The target is a Schlafen AlbA-2 domain-containing protein from a viral metagenome, and the binder is a 64-residue minibinder. Every structure and effect described here comes from computer prediction, and none has been confirmed by experiment.

Target sequence: MTLFCQEPSEGNIEYKRNLEKFTRVKFEKYSTQLKYRIIEGNGKAIYIIGINDNGNVYGISKETISYTINLVNYISSNIDSYINYILKCKYLNKQFLIFSIVANFDIRTLPFICN

Starting design: NRYERMASDLSEDIVRALIELMRAGRGPVKVIEGGVVDLPPEEEARQSAAILAALEAVLRRKQQ

Structure prediction before any mutation:
């Protein structure tokens, strides 16, 4: 049974099964993907780790939670963004994480917004 | 409140799914803060209940 809808092709939500076997190639790919979601979300995106693209829970182990958070911090920093908050969610005997990612600037605070 | 601001960032579909998950008793939802991943059971239950209430409030607003 599907917990979430299939990952939408447009919008500010990105799913990942996990960040295991993390490579330089994946780092750049995931950074680019998240940046597009942030742009589509007007500076904010939701990044869900432990969910398959079809919305089914894949799950991450309890041991990899801190590692996963560190990698999401790394990805976010690479695109001038930061983690706003993290939800840890259990489903059956699995867990997944929901990250709110926010861009590190707000164009409304720039002196030229009034133009 | 803080949990309501947090829940407002989530799409209606995600909010509905989390409410269903939590109402079925299948899993608490909690915030990870300051590197603290685990909470004592009583504190986890209180936080999860507060998050559920916030999700329900936000869902009602999204449906208006």
């Amino acid at each position: 049974m599907t917990l979430f809808c299939q990952e939408p092709s447009e919008g500010n939500i990105e799913y990942k099964r996990n960040l295991e076997k993390f490579t330089r190639v994946k780092f750049e790919k995931y950074s680019t993907q998240l940046k597009y979601r942030i742009i589509e979300g007007n500076g904010k995106a939701i990044y869900i780790i432990g969910i398959n693209d079809n919305g089914n829970v894949y799950g991450i182990s309890k041991e990899t939670i801190s590692y996963t958070i560190n990698l999401v911090n790394y990805i976010s920093s690479n695109i001038d963004s930061y983690i706003n908050y993290i939800l840890k969610c259990k489903y059956l005997n699995k867990q997944f994480l929901i990250f709110s990612i926010v861009a590190n600037f707000d164009i409304r605070t720039l002196p030229f917004i009034c133009n | 409140n803080r949990y309501e601001r947090m829940a407002s960032d989530l799409s209606e579909d995600i909010v509905r799914a989390l409410i269903e998950l939590m109402r079925a008793g299948r899993g608490p939802v909690k915030v990870i803060e300051g590197g603290v991943v685990d909470l004592p059971p009583e504190e986890e239950a209180r936080q999860s209940a507060a998050i559920l209430a916030a999700l329900e409030a936000v869902l009602r607003r999204k449906q208006q």

The binder meets the target with two helices and a short strand. On the first helix, M6 rests on target Y85 and L87, and D9 forms a salt bridge with target K44. Binder L10 follows, lying against target I46. The second helix sets D13, I14, A17, L18 and L21 on a mostly hydrophobic surface made of target L3, F4, C5, I13, Y91 and I98.

Binder P28, V29 and K30 form the strand, which pairs with a target strand through backbone hydrogen bonds to K88 and K90. Just before it, binder R26 leans on target Y91. Just after it, binder I32 packs against target I69, I86 and K88, V37 touches target I65, and D38 forms salt bridges with target K62 and K88. Each mutant is compared with the reference, the best design so far, which at first is this one.

What happens when the binder takes R to E at position 26 and P to W at position 28?

Predicted affinity rises. The loop arginine lay on target Y91, whereas the glutamate only grazes target K90 and L92. On the strand, tryptophan keeps proline's backbone hydrogen bond with target K90 and spreads over K88, C89, K90 and Q95, though a few contacts elsewhere drop away. The broader packing may help, as may a backbone free of proline, which suits strands poorly, but the edits come together and neither can take the credit. Both go into the reference.

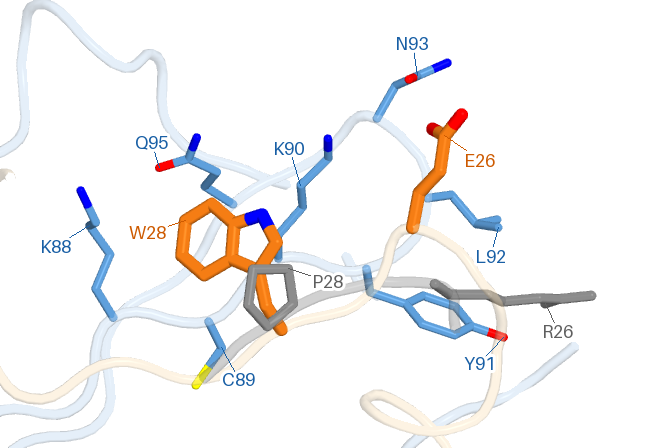
P to W at position 28 and R to E at position 26 near target K88, C89, K90, Y91 and Q95, with old side chains in gray, new ones in orange and target residues in blue. These views use one predicted model apiece and draw its polar contacts as dashes; the description keeps to bonds found in a majority of the models.

How does a mutant with E to R at position 26 and I to V at position 32 compare?

Predicted affinity holds steady, and the reference stays. The restored arginine lies against target Y91 and L92 and makes a backbone hydrogen bond with L92. In the loop after the strand, valine keeps isoleucine's backbone bond to target I86 and its packing on I86 and K88. Unless the edits offset each other, the charge at position 26 matters little and position 32 can spare a carbon.

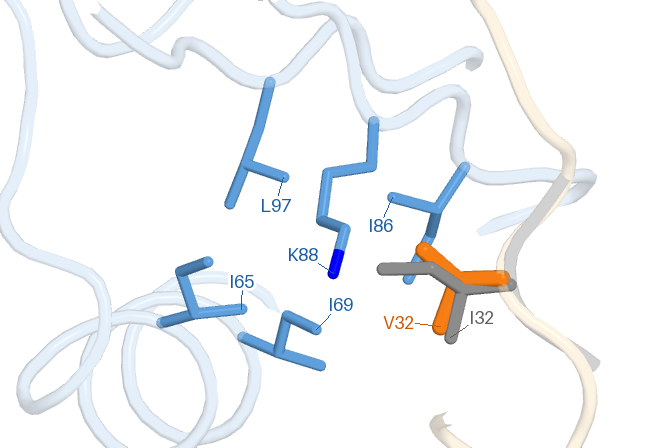
I to V at position 32, with target I65, I69, I86, K88 and L97.

What comes of L to V at position 21 together with W to N at position 28?

There is no real change in predicted affinity, so neither edit is kept. On the second helix, valine still reaches target L3 and Y91 but gives up leucine's contacts with K90 and F96. Asparagine loses tryptophan's spread over target K88, C89 and Q95, while keeping the backbone pairing with K90 and adding a side-chain hydrogen bond to that residue's backbone. The large aromatic surface at position 28 therefore looks dispensable.

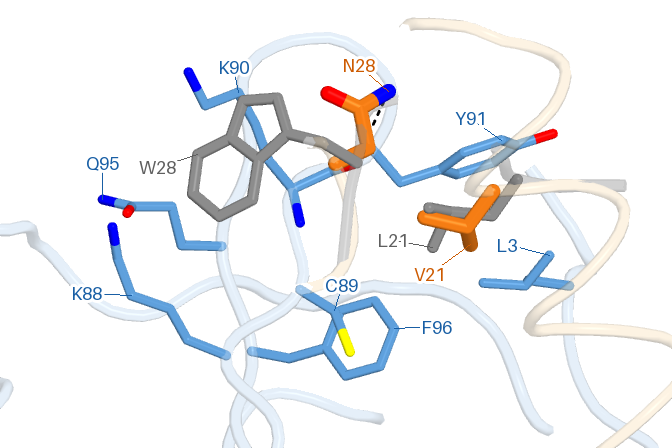
W to N at position 28 and L to V at position 21, with target L3, K88, C89, K90, Y91, Q95 and F96.

And if the edits are V to M at position 29 and I to F at position 32?

Predicted affinity falls sharply, and the mutant is set aside. The strand valine packed on target L87 and C89, but methionine holds only C89. Phenylalanine touches the same target residues as isoleucine, I86 and K88, yet the whole binder shifts, parting its I14 from target F4 and its W28 from target C89 and Q95. Both edits replace a compact, beta-branched side chain with a longer one. Either could be upsetting the fit along the paired strands.

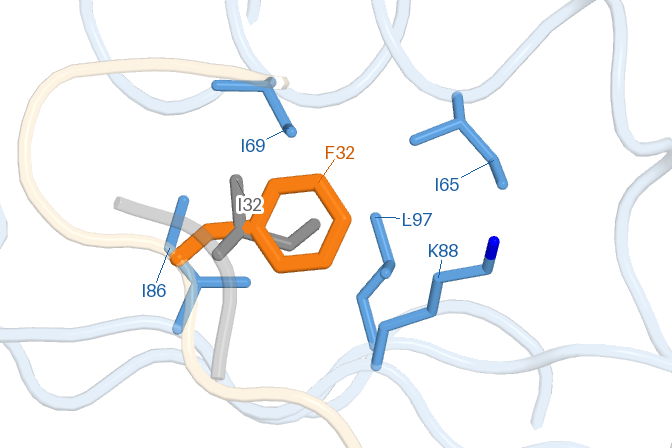
I to F at position 32, with target I65, I69, I86, K88 and L97.

What do S to F at position 11 and D to I at position 13 do?

They bring a large fall in predicted affinity and are not carried forward. Serine, in the link between the first two helices, hardly reached target I13, while phenylalanine packs on both N12 and I13 of the target. The new isoleucine sits on target C5 just as aspartate did. Binder W28 loses target C89 and Q95, but other contacts appear, so the contacts do not explain the fall. Serine and aspartate often stabilize the start of a helix, and losing that support is one possible cause.

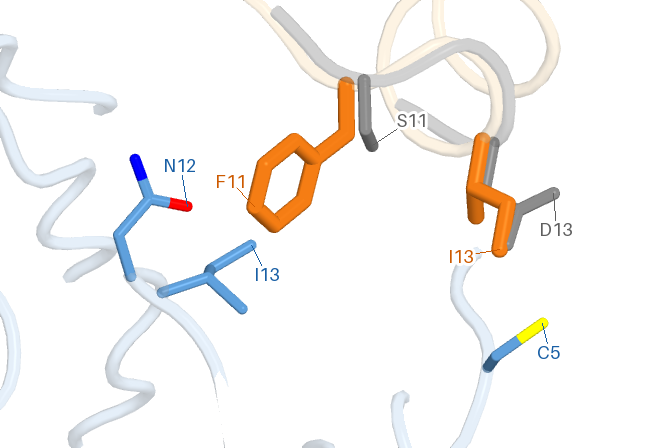
S to F at position 11 and D to I at position 13, with target C5, N12 and I13.

How does the design respond to L to S at position 10 with I to L at position 32?

Predicted affinity falls a long way, leaving the reference in place. Leucine at position 10 packed on target I46, and the small, polar serine only brushes I46 and Y85, which plausibly leaves a hydrophobic spot uncovered. Leucine at position 32 retains the backbone bond to target I86 and the packing on I86 and K88. Both mutants lacking a beta-branched residue at position 32 fare badly, while the valine mutant holds level. That hints at a shape preference, although each carries a second edit that could be responsible.

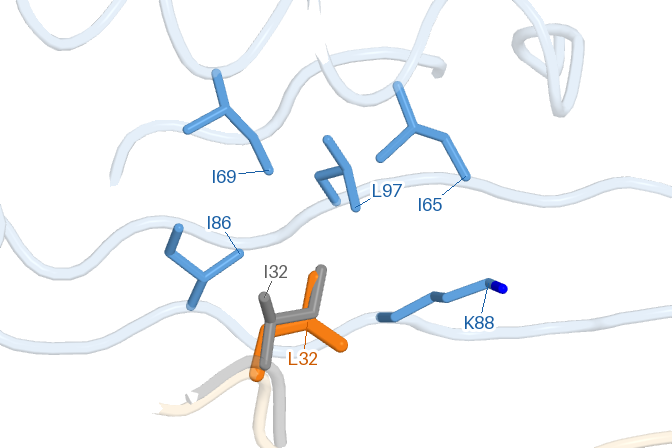
I to L at position 32, with target I65, I69, I86, K88 and L97.

What is the effect of K to H at position 30 on its own?

Predicted affinity rises, and the histidine joins the reference. Both residues pair through the backbone with target K88, and histidine also packs against it. Binder V37 gains a hydrogen bond to target K88 and a contact with I65, while binder W28 lets go of target K88, C89 and Q95. The original lysine placed a positive charge across from a target lysine. Histidine is mostly uncharged at neutral pH, so relief of that repulsion is a reasonable explanation.

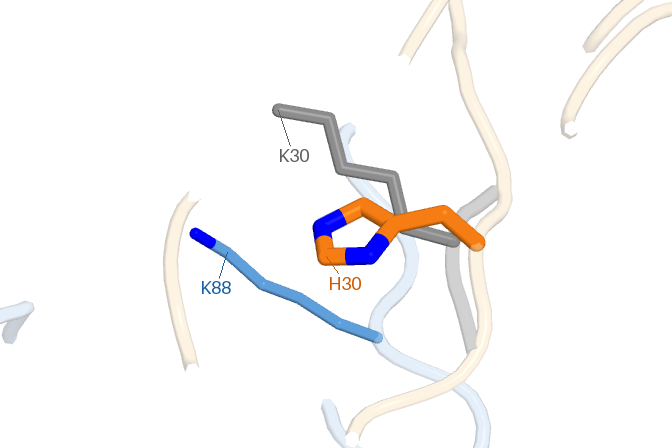
K to H at position 30, with target K88.

Where do M to Y at position 6 and D to N at position 13 lead?

Predicted affinity stays level, and the reference is unchanged. On the first helix, tyrosine repeats methionine's packing and hydrogen bond with target Y85. Asparagine rests on target C5 as aspartate did. Position 6 seems to accept an aromatic ring, and position 13 appears not to need its charge when a polar residue of similar shape stands in.

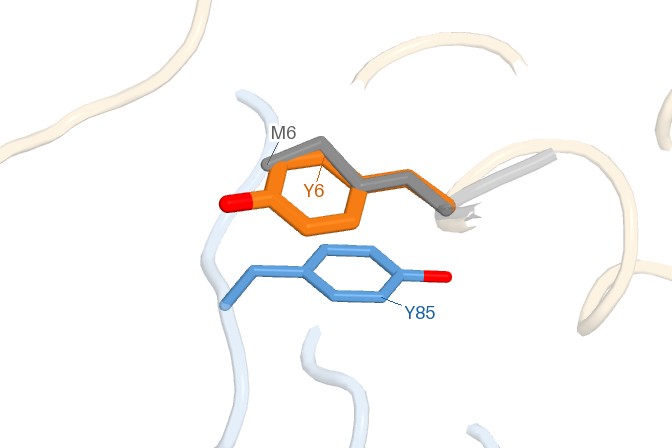
M to Y at position 6, with target Y85.

What about G to A at position 27 combined with D to K at position 38?

The mutant matches the reference in predicted affinity and is not adopted. At the start of the strand, alanine only skims target K90 and Y91, like the glycine before it. Lysine at position 38 loses the salt bridge to target K88 and finds no lasting partner. That salt bridge seems to count for little, perhaps because a lysine on a loop can turn away into solvent.

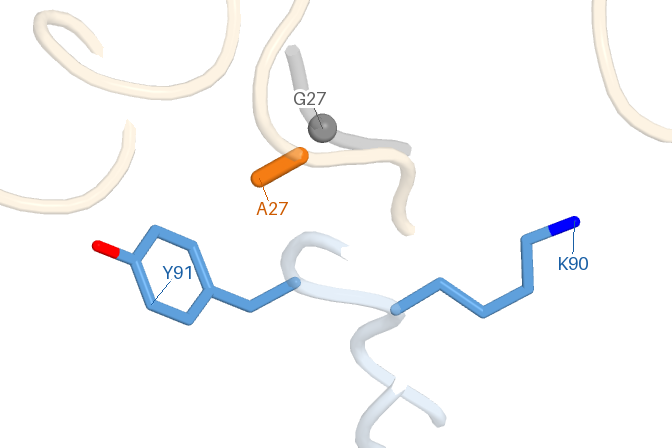
G to A at position 27, with target K90 and Y91.

How does V to I at position 29 fare?

It leaves predicted affinity where it was, so valine remains. Isoleucine packs on the same target residues, L87 and C89. The strand evidently has room for one more carbon in a beta-branched side chain but gains nothing from it. Unlike the earlier methionine, isoleucine preserves the contact with target L87.

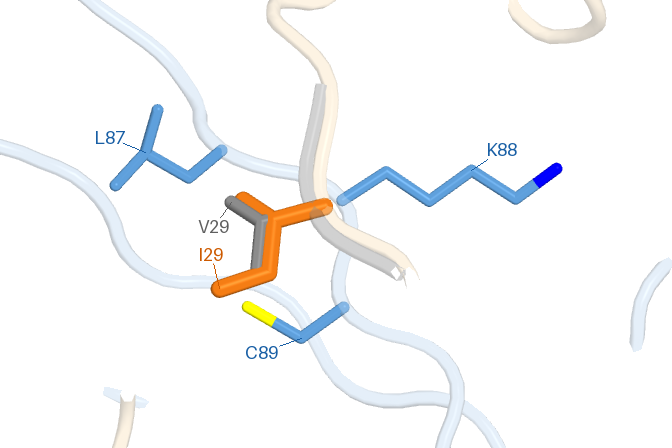
V to I at position 29, with target L87, K88 and C89.

What follows from D to E at position 9?

No appreciable change in predicted affinity follows, and aspartate stays. The longer glutamate keeps the salt bridge from the first helix to target K44 and adds hydrogen bonds to target N84 and S100. Such bonds may merely replace those the same groups make with water, which would explain the lack of benefit.

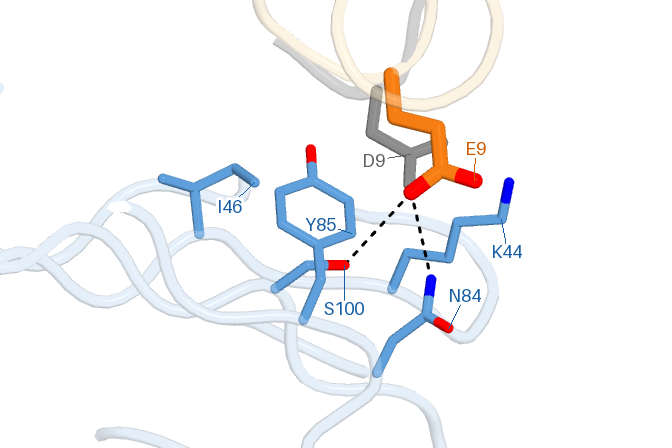
D to E at position 9, with target K44, N84 and S100.

What if the binder instead has D to N at position 9 and D to E at position 38?

Predicted affinity is about the same, and neither edit is retained. Asparagine gives up the salt bridge to target K44 and settles against Y85, while glutamate maintains aspartate's bridge to target K88. The charge pair at position 9 thus appears optional, much like the one at position 38.

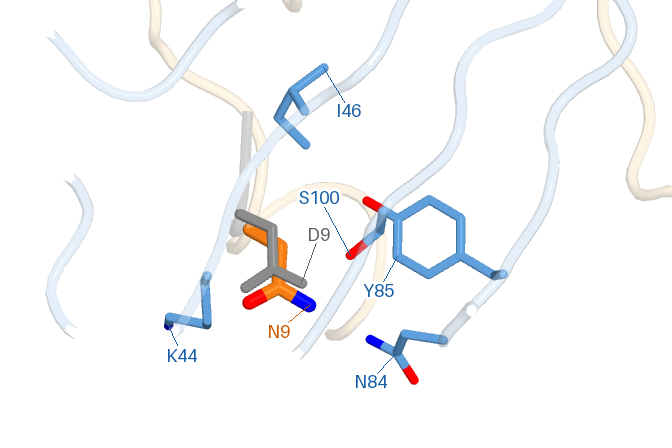
D to N at position 9, with target K44 and Y85.

What does H to A at position 30 do?

Predicted affinity is essentially unmoved, and the reference keeps its histidine. Alanine preserves the backbone bond with target K88 but no longer packs on it. Binder W28 picks up a contact with that lysine, and binder E44 loses a salt bridge to target K90. Since alanine does as well as histidine, the earlier gain at position 30 probably owes more to removing lysine than to adding a ring.

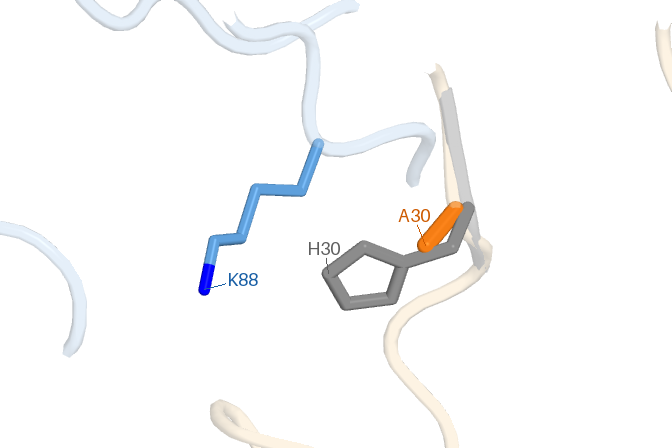
H to A at position 30, with target K88.

How do L to A at position 21 and W to R at position 28 work out?

Predicted affinity rises, and this mutant becomes the reference. Leucine touched target L3, Y91 and F96, whereas alanine touches only Y91. Arginine keeps the backbone bond with target K90, the only steady contact tryptophan still had, but brings a positive charge close to that lysine. Elsewhere, binder L18 trades target I98 for F4, binder E26 gains packing on target Y91, and binder D9 hydrogen-bonds to target Y85. The edited residues' own contacts do not account for the gain. A smaller residue at position 21 may let the helix settle differently, but neither edit is tested alone.

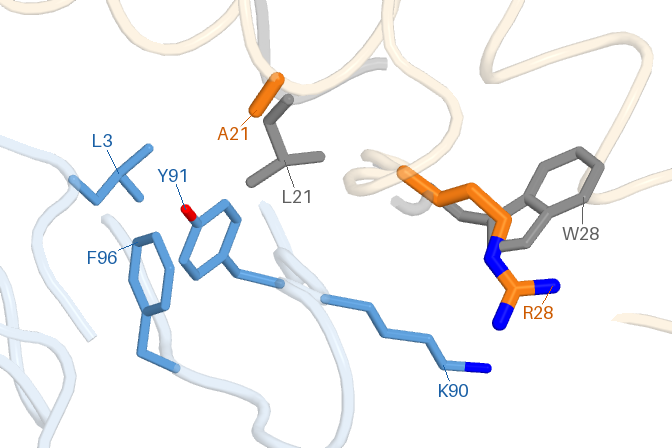
L to A at position 21 and W to R at position 28, with target L3, K90, Y91 and F96.

What is the result of E to N at position 26?

Predicted affinity holds, and glutamate is retained. Asparagine reproduces the packing on target Y91 and L92 and the backbone hydrogen bond with L92. Arginine made these same contacts earlier, so this loop position seems to depend more on backbone placement than on charge.

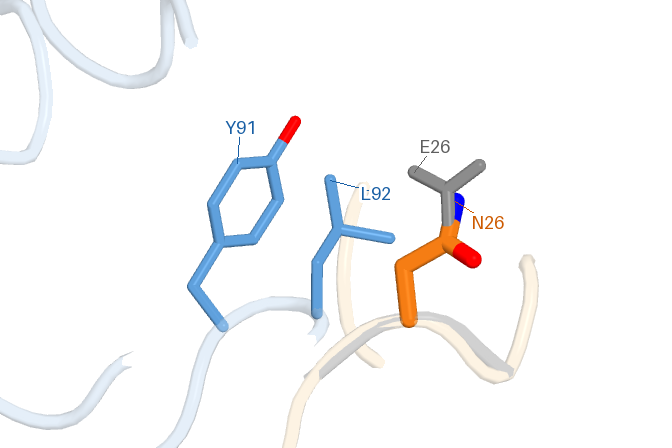
E to N at position 26, with target Y91 and L92.

What happens with A to T at position 21 and R to H at position 28?

Predicted affinity falls, and both edits are dropped. Threonine rests on target Y91 as alanine did. Histidine keeps the backbone bond with target K90 and removes the like-charge pairing, so the contacts offer no clear cause. Threonine is bulkier than alanine and less suited to a helix, which may matter, but the histidine could equally be responsible.

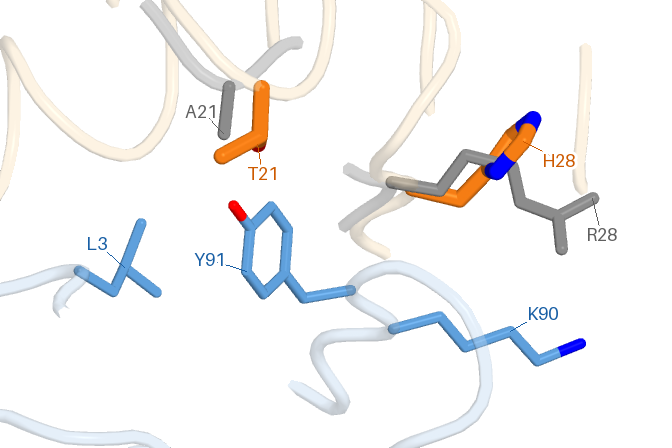
R to H at position 28 and A to T at position 21, with target L3, K90 and Y91.

The best design overall carries L to A at position 21, R to E at position 26, P to R at position 28 and K to H at position 30. Its predicted affinity is far above that of the starting design, and its interface is modelled with confidence.

Final design: NRYERMASDLSEDIVRALIEAMRAGEGRVHVIEGGVVDLPPEEEARQSAAILAALEAVLRRKQQ

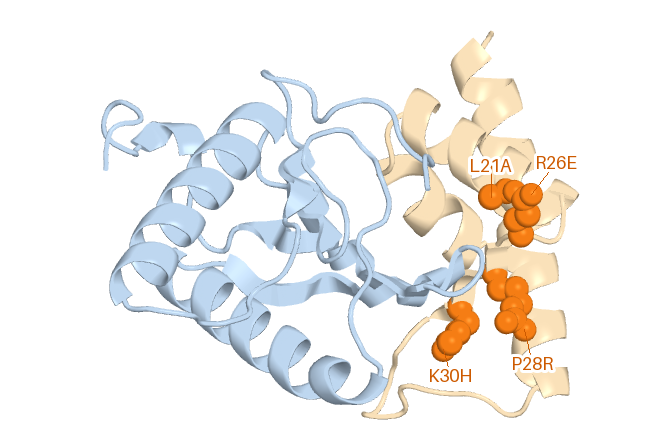
The whole final complex, with the target in pale blue, the binder in pale orange and the side chains that differ from the start as orange spheres.

The predictions favor a binder that pairs its backbone with the target strand, with positions 26, 28, 30 and 32 bonding to target L92, K90, K88 and I86. Compact, beta-branched valine or isoleucine suits positions 29 and 32. Position 30 does better with histidine or alanine than with lysine, the only edit whose benefit is shown alone. This is no general ban on positive charge, since the best design pairs arginine at position 28 with alanine at position 21.

Beside the strand, the favored design covers target I46 with leucine at position 10, and target L3, F4 and I13 with its hydrophobic I14, A17 and L18. It keeps small polar residues at positions 11 and 13. Positions 6, 9, 26 and 38 appear tolerant, and the salt bridges from 9 and 38 seem to add little. The combinations to avoid, by prediction, are methionine at 29 with phenylalanine at 32, serine at 10 with leucine at 32, phenylalanine at 11 with isoleucine at 13 and, less severely, threonine at 21 with histidine at 28.